The target is the Transcription regulator PadR N-terminal domain-containing protein, from Archaea.

Target sequence: MPDTTRYKYIGHPIRLMSRVPDSEECCPPSCCDMRGMLSFQILWELSKKPMNGQELARRIAERRGSRPTPGTIYPALRDLAVRKLIDGTSDGKQVVYTLTETGKQGLVEARRYFYHAFGDIFEDCKTSHSV

Starting binder sequence: MSEKEKIKKEIQQVFEDLDEMEYGPKPKSLSAKEAIKIVDKITKKAVKADPKKAKLIKKAAKRTKKALKKGKFSPNFVLQPFLFVLLFLLNH

Predicted structure:
């Protein structure tokens, strides 16, 4: 009904109360909102500051060791903008991207998944390394 | 080039391949079966390159394959955090 897209859309209760079960599977919102790691990496960098696509590509390259190409990062930015997770604003010569409130919420959910899935492995590595 | 450097570059190539599958001009879906093969291949090489981290690498791989088999998230979404965790483990 009207509350499923407004806020608290991200979280466990949404899966229990889905109201579109009869149609063909269209992936529930959580998996469709975060279609790949590149989307997560973009949201993560934009949580730090607004930036254009070239700076995003550079920062992602620094983090993962390889630079996404224009043929992949700009379609990913377009997808995030269509989903209203980011906004693009022309700065005269280039587009500067910012997170929306929905984008911030999507990032929180993705970070929670990461921590739930791998948090103990990071802790175990830290403990093993310090011994 | 060391074995660690070789596997790190292979992981970076997989990141690029996954980006192309998802957002490239000819999008292609990745099946869970294909993703599991990637996990197995990368895991074998990473364990060989850093035997001291083998327990943690295998733990990450097992958990990733479980998530892929469950099918709740796209294989591309599940596979990329696994690759990131491996880069972390190989750098520490």
């Amino acid at each position: 009904m009207p509350d499923t897209t407004r806020y608290k859309y991200i979280g466990h209760p949404i899966r229990l109360m889905s109201r579109v079960p009869d149609s063909e599977e269209c992936c529930p919102p959580s998996c469709c909102d975060m279609r790949g790691m590149l989307s997560f990496q973009i949201l993560w960098e934009l949580s730090k500051k607004p930036m254009n696509g070239q700076e995003l590509a550079r920062r992602i390259a620094e983090r993962r060791g390889s630079r996404p190409t224009p043929g992949t990062i700009y379609p990913a930015l377009r997808d995030l903008a269509v989903r209203k997770l980011i906004d693009g604003t022309s700065d005269g010569k280039q587009v500067v991207y910012t997170l929306t409130e929905t984008g911030k919420q999507g990032l929180v959910e993705a970070r929670r998944y990461f921590y739930h899935a791998f948090g103990d492995i990071f802790e175990d590595c830290k403990t093993s390394h310090s011994v | 080039m060391s074995e660690k450097e070789k596997i790190k570059k292979e992981i970076q190539q997989v990141f690029e391949d996954l980006d192309e599958m998802e957002y490239g001009p000819k999008p292609k879906s990745l099946s869970a079966k294909e993703a599991i093969k990637i996990v197995d291949k990368i895991t074998k090489k990473a364990v060989k390159a850093d035997p001291k981290k083998a327990k943690l690498i295998k733990k990450a791989a097992k958990r990733t394959k479980k998530a892929l088999k469950k099918g709740k998230f796209s294989p591309n979404f599940v596979l990329q955090p696994f690759l990131f965790v491996l880069l972390f483990l190989l750098n520490h």

Everything reported here, structures and effects alike, is computed by a structure prediction model, and no binding was ever measured.

The first variant carries the replacement K70->A, near the end of the binder's helix 3. In the starting design, which serves as the first current lead, K70 makes no steady contact with the target. The variant scores level with the lead, which stays as it is. A70 makes no steady contact either, although F84, on the binder's helix 4, now also packs against the target's F122. The likely reason for the flat result is that a side chain with no partner has little to lose, even when its charge and length are removed.

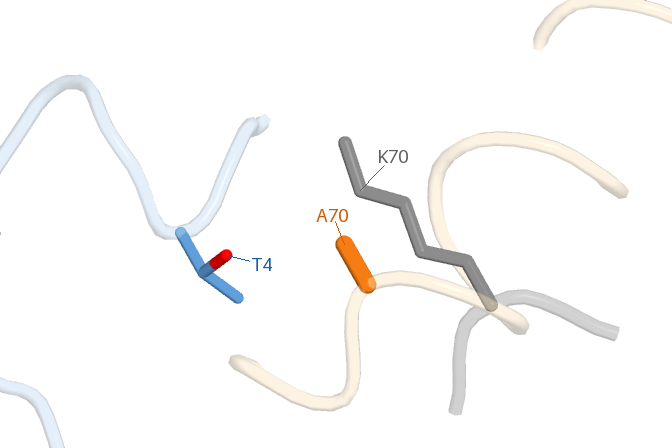
Close-up of K70->A near the target's T4, with the old side chain in gray, the new one in orange and the target's residues in blue. The close-ups each come from a single predicted structure, whose polar contacts are dashed; the discussion ignores those that don't recur across predictions.

The next variant tests N76->F, at the start of helix 4. In the current lead, N76 only grazes the target's R35, G36 and M37. With phenylalanine here, the variant is predicted to improve binding by a large margin, and it becomes the current lead. The new contacts are modest for so large an effect: F76 itself makes only light contact with M37, while the neighbouring F77 gains packing on A110 and Y23 gains packing on D79. E22 loses its packing on R35. A larger, nonpolar side chain may suit this edge of the site better than a polar one, but the contacts do not fully explain the gain.

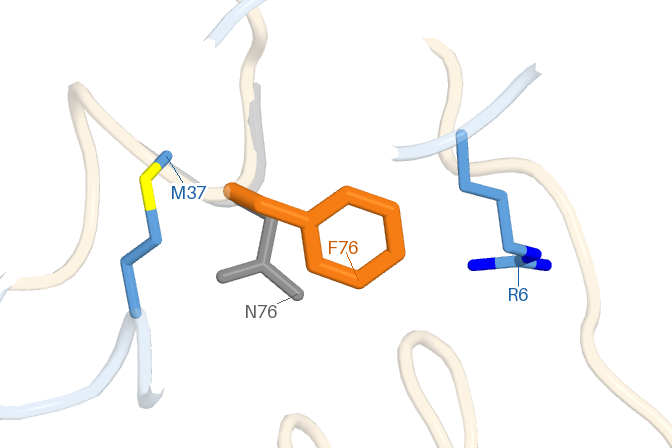
Close-up of N76->F beside the target's R6 and M37, with the old binder laid onto the new pose.

K59->R follows, on the face of helix 3 that meets the acidic end of the site. In the current lead, K59 forms a salt bridge with the target's D120 and packs on I121. The variant scores neither clearly above nor clearly below the lead, so lysine is kept. R59 holds the bridge to D120, adds one to D124 and still packs on I121; elsewhere F77 gains packing on M34, while Y23 loses D79. Both side chains are long and positively charged, which probably explains why they are so nearly interchangeable here.

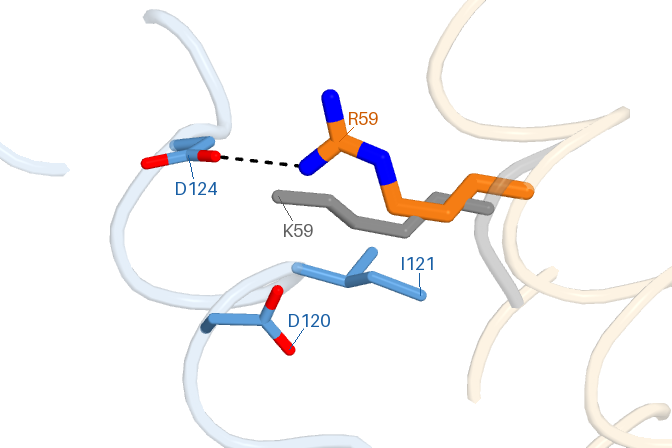
Close-up of K59->R with the target's D120, I121 and D124.

The next replacement, F77->M, falls on helix 4, where the current lead packs the ring of F77 against the target's A110 and Y113. The modelled interface deteriorates sharply, and F77 stays. M77 retains neither contact and merely grazes C32, and Y23 also loses its packing on D79. Methionine is nonpolar too, so hydrophobic character alone does not seem to be enough; the likely loss is that of a flat aromatic ring beside Y113.

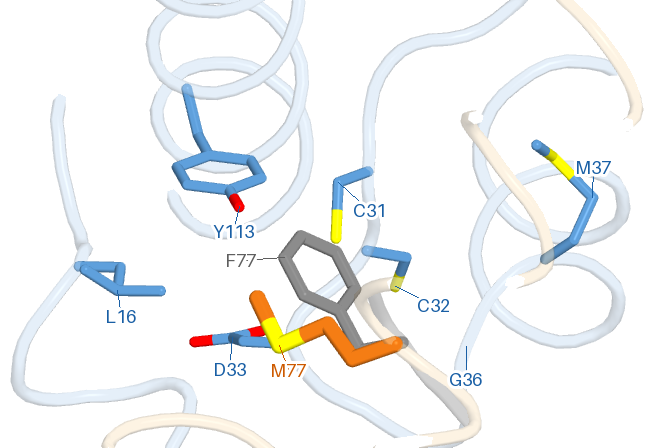
Close-up of F77->M with the target's L16, C31, C32, D33, G36, M37 and Y113.

Q80->W comes next, one helical turn further along helix 4. Q80 packs on the target's M37 in the current lead. The variant scores below the lead, by a plain margin, and is not carried forward. W80 keeps M37 and adds F40, and there are further gains nearby: E22 on R35, F77 on M34 and F84 on F114. Only the packing of E20 on T72 is lost. The contacts therefore do not explain the drop; perhaps a side chain this bulky and largely nonpolar is a poorer fit than a smaller polar one.

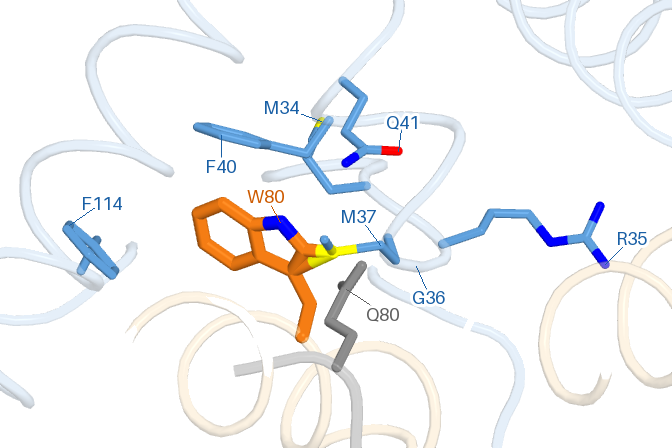
Close-up of Q80->W with the target's M34, R35, G36, M37, F40, Q41 and F114.

Beside it in helix 4 sits P81, which packs on the target's F114 and F118. The next variant makes the replacement P81->S. It is predicted to improve binding, by a plain margin, and S81 passes into the current lead alongside F76. The smaller serine keeps F114 but gives up F118, and the whole pose shifts. E22 now packs on R35, R63 on A117 and A67 on Y113, while Q12, E16 and D19 lose their packing on G65, S66 and T72 respectively. Since proline fits poorly within a helix, serine may let helix 4 settle more easily, though the shift makes it hard to trace the gain to any one contact.

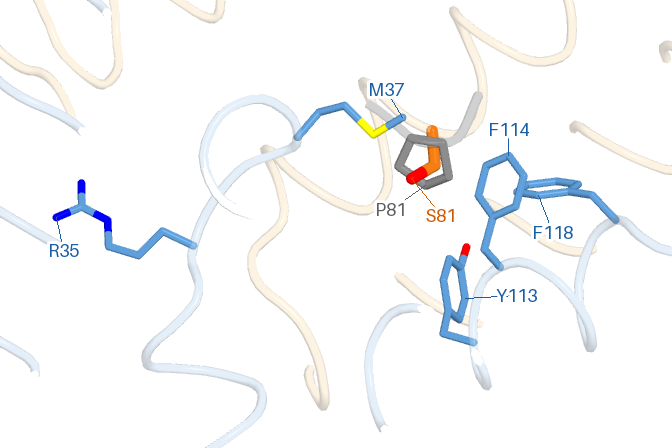
Close-up of P81->S with the target's R35, M37, Y113, F114 and F118.

With the pose changed, K59->R is tried again. In the current lead, K59 packs on the target's I121 but makes no salt bridge. The variant performs on a par with the lead, and lysine remains. R59 keeps I121 and forms salt bridges with both D120 and D124, yet these bring no predicted advantage. A likely reason is that charged pairs of this kind, in reach of water, add little overall.

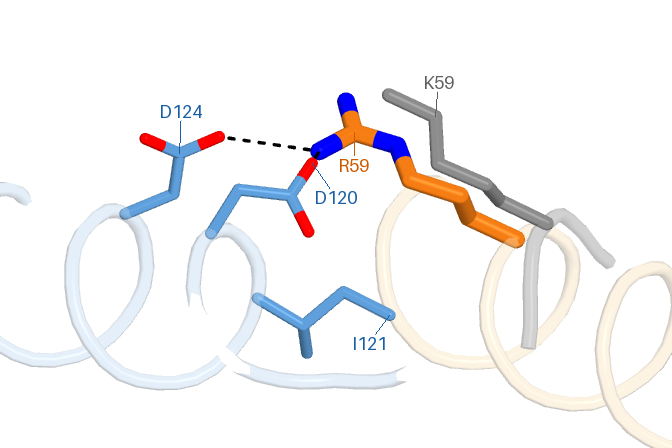
Close-up of K59->R, in the pose with S81, with the target's D120, I121 and D124.

L56->M probes the same helix 3, one turn earlier. L56 packs on the target's I121 and C125 in the current lead. No real change is predicted, and leucine stays in place. M56 keeps C125 and exchanges I121 for D124. The two side chains are both nonpolar and similar in size, so one probably fills this space about as well as the other.

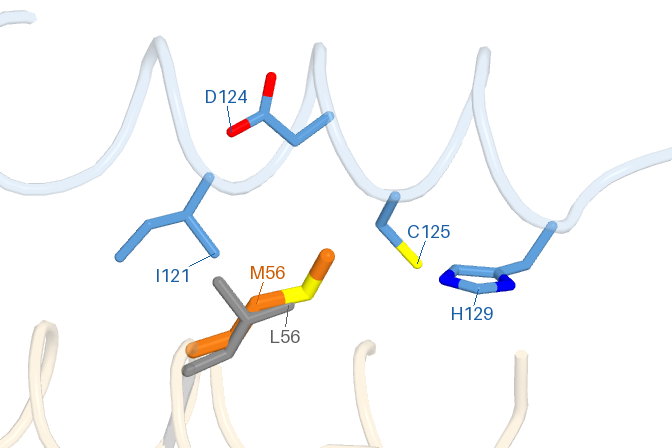
Close-up of L56->M with the target's I121, D124, C125 and H129.

Position 77 returns with F77->Y. In the current lead, F77 is more deeply engaged than before, packing on the target's M34, G36, M37, F40, A110 and Y113. The modelled interface neither improves nor deteriorates to any clear degree, and phenylalanine is retained. Y77 keeps all six packing contacts and adds a hydrogen bond from its side chain to the backbone of A110. Tyrosine preserves the aromatic ring, which is probably what matters, and the extra hydroxyl seems to bring no net gain.

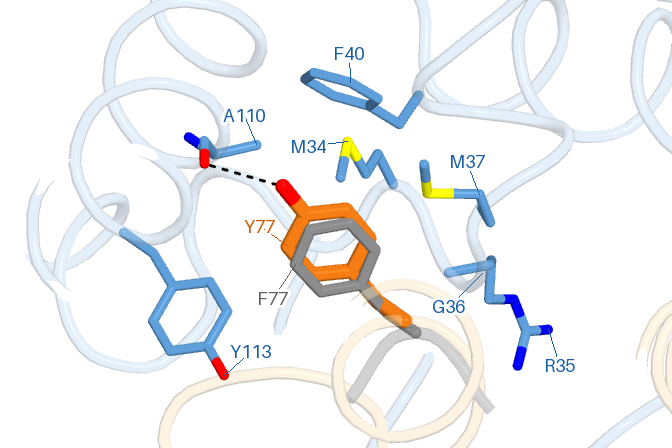
Close-up of F77->Y with the target's M34, R35, G36, M37, F40, A110 and Y113.

The same residue, with the same six contacts, is then subjected to F77->T. This variant scores far below the current lead, and F77 stays once more. T77 packs on none of the six target residues and offers only a side-chain hydrogen bond to the backbone of G36. Q12, E16 and D19 regain packing on G65, S66 and T72, but F15 loses M37, A60 loses F118 and R63 loses A117. A small, partly polar side chain presumably cannot fill the space that the ring occupies.

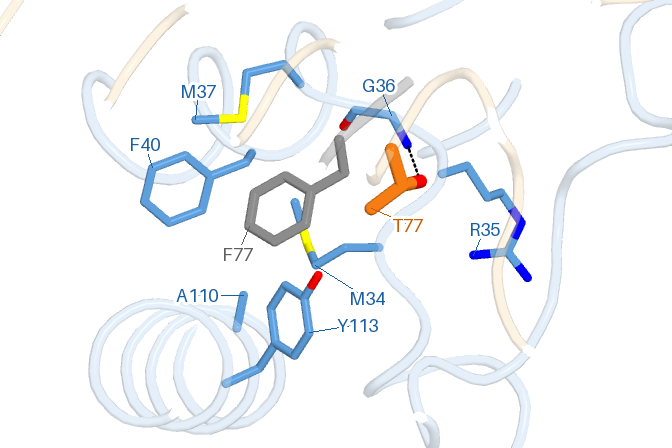
Close-up of F77->T with the target's M34, R35, G36, M37, F40, A110 and Y113.

R63->Y moves attention back to helix 3. In the current lead, R63 does three things at once: it forms a salt bridge with the target's D120, hydrogen-bonds through its side chain to the backbone of A117, and packs on A117. Replacing it is predicted to impair binding severely, so arginine is kept. Y63 hydrogen-bonds to D120 and packs on I121, but the salt bridge and both contacts with A117 are gone. New contacts from D19 to L38 and from K59 to D124 do not make up for this. The loss of positive charge opposite an acidic residue is the likeliest cause.

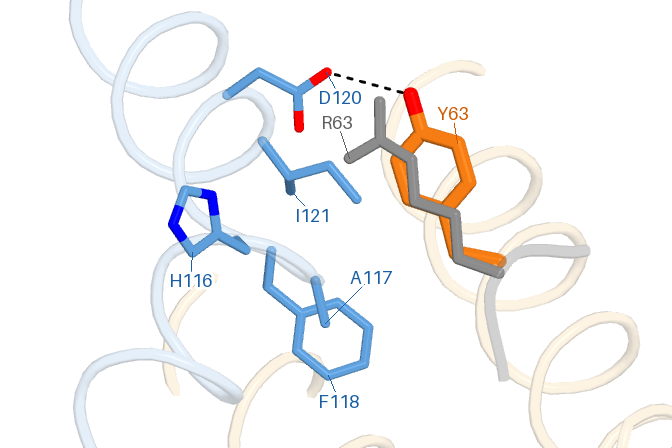
Close-up of R63->Y with the target's H116, A117, F118, D120 and I121.

One residue along helix 3, T64 touches the target's Y113 and F118 only lightly in the current lead. The variant here carries T64->L. The modelled interface becomes much worse, and threonine is retained. L64 makes no steady contact, and losses appear around it: R63 no longer packs on A117, F73 on E109 or V78 on Y113. Leucine is larger and less polar than threonine, and it may disturb its surroundings, although the contacts show the disruption more clearly than its cause.

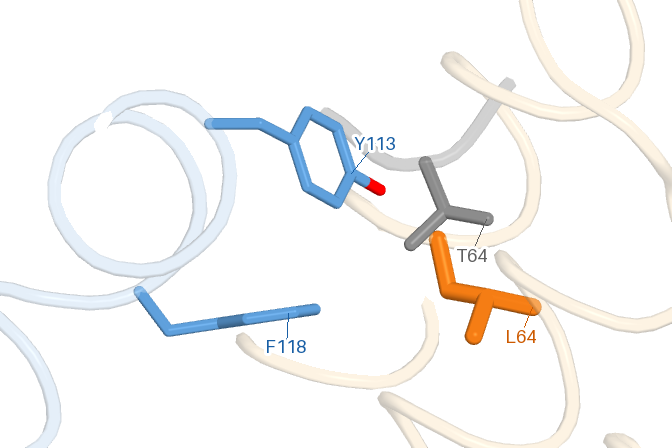
Close-up of T64->L with the target's Y113 and F118.

F84->W enlarges an aromatic side chain in the middle of helix 4. F84 packs on the target's M37 and F114 in the current lead. The variant comes out about even with the lead, and phenylalanine stays. W84 keeps both contacts and also packs on R63 and R64 of the target. Either aromatic ring seems to serve here, and the wider reach of tryptophan earns no visible benefit.

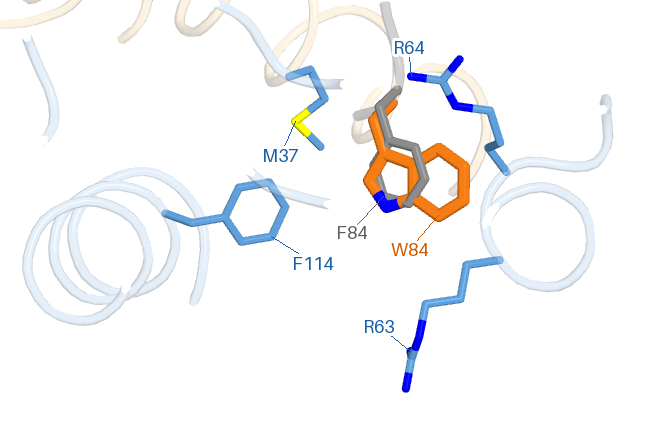
Close-up of F84->W with the target's M37, R63, R64 and F114.

On helix 1, the next replacement is E22->A. In the current lead, E22 packs on the target's R35 and hydrogen-bonds through its side chain to the backbone of G36. The variant scores above the lead, by a plain margin, and A22 is carried forward with F76 and S81. A22 still packs on R35, and its own backbone now hydrogen-bonds to that residue. The neighbouring Y23 gains packing on R35 and G36 and a hydrogen bond to the backbone of S39, while losing P75. Trimming the long, charged side chain may make room for Y23 to engage more fully.

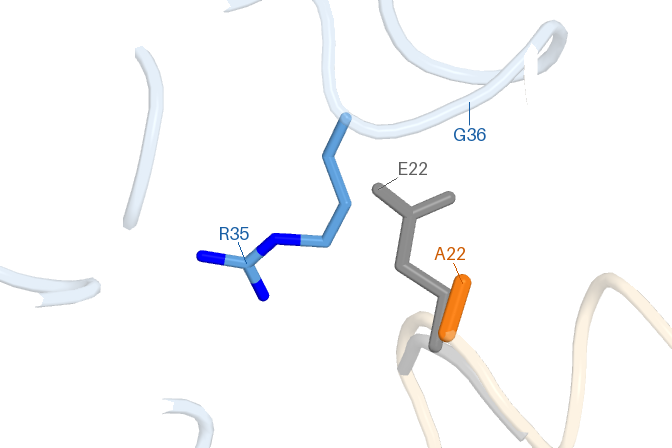
Close-up of E22->A with the target's R35 and G36.

K53->H lies in the loop before helix 3, where K53 only brushes the target's C125 in the current lead. The prediction shows no meaningful difference, and lysine remains. H53 packs more firmly on C125, and K72 gains a salt bridge with the target's E109. The position probably sits too near the margin of the interface for one better contact to count for much.

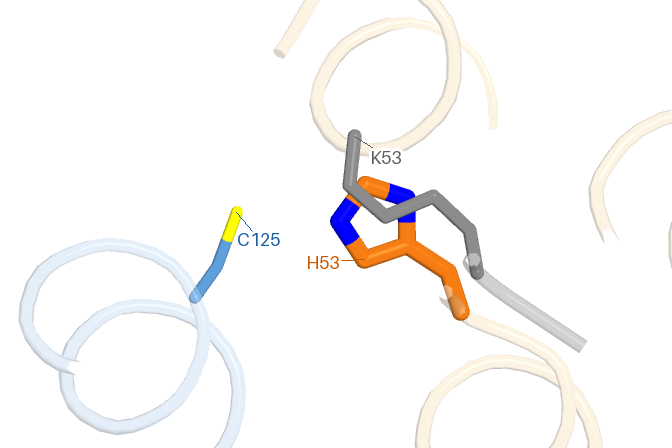
Close-up of K53->H with the target's C125.

P25->T changes the loop that follows helix 1. P25 makes only slight contact with the target's G71 in the current lead. The variant is again indistinguishable from the lead, so proline stays. T25 has no steady contact, while Q12 gains a hydrogen bond to S66, K72 a salt bridge with E109 and F73 packing on A110. With so little contact to lose, a near-neutral result is unsurprising, though the scattered gains evidently do not raise the score.

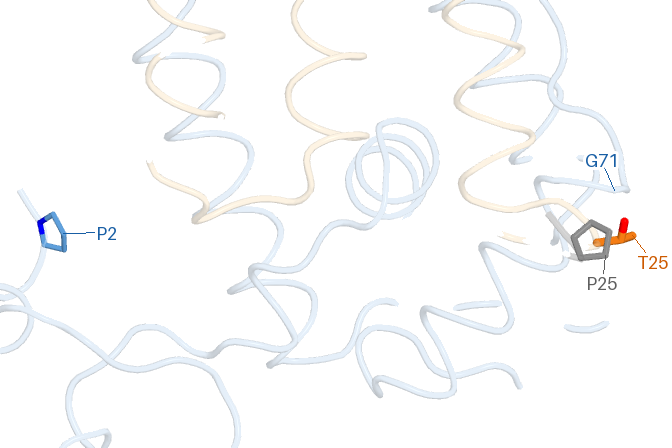
Close-up of P25->T with the target's P2 and G71.

The best design overall is therefore the one that carries N76->F, P81->S and E22->A together, and it is predicted to bind far better than the starting design.

Best binder sequence: MSEKEKIKKEIQQVFEDLDEMAYGPKPKSLSAKEAIKIVDKITKKAVKADPKKAKLIKKAAKRTKKALKKGKFSPFFVLQSFLFVLLFLLNH

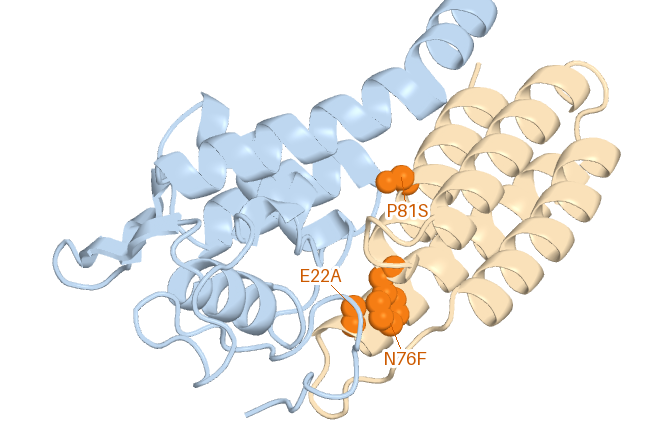
The whole complex of the best design, with the target in pale blue, the binder in pale orange and the side chains that differ from the start as orange spheres.

Taken together, the predictions favor a binder that sets an aromatic ring at position 77, in the pocket lined by the target's M34, G36, M37, F40, A110 and Y113. Phenylalanine and tyrosine serve equally there, whereas methionine and threonine are both costly. Position 84, against M37 and F114, accepts phenylalanine or tryptophan. On helix 3, R63 appears to need its positive charge to meet D120 while also reaching A117, and a neutral tyrosine is a poor substitute. Position 59 is more forgiving, since lysine and arginine score alike, and position 56 accepts either leucine or methionine against C125 and its neighbours.

Small side chains are favored at 22, where alanine leaves Y23 well placed against R35, G36 and S39, and at 81, where serine outscores proline. Phenylalanine is strongly preferred to asparagine at 76, for reasons the contacts leave partly open. The predictions advise against bulk at 80, where tryptophan scores below glutamine, and against leucine at 64. Positions 25, 53 and 70, at the margins, offer little to gain from the replacements tried. More broadly, an added contact or salt bridge is not by itself a sign of a better design: several variants gain them without any predicted benefit.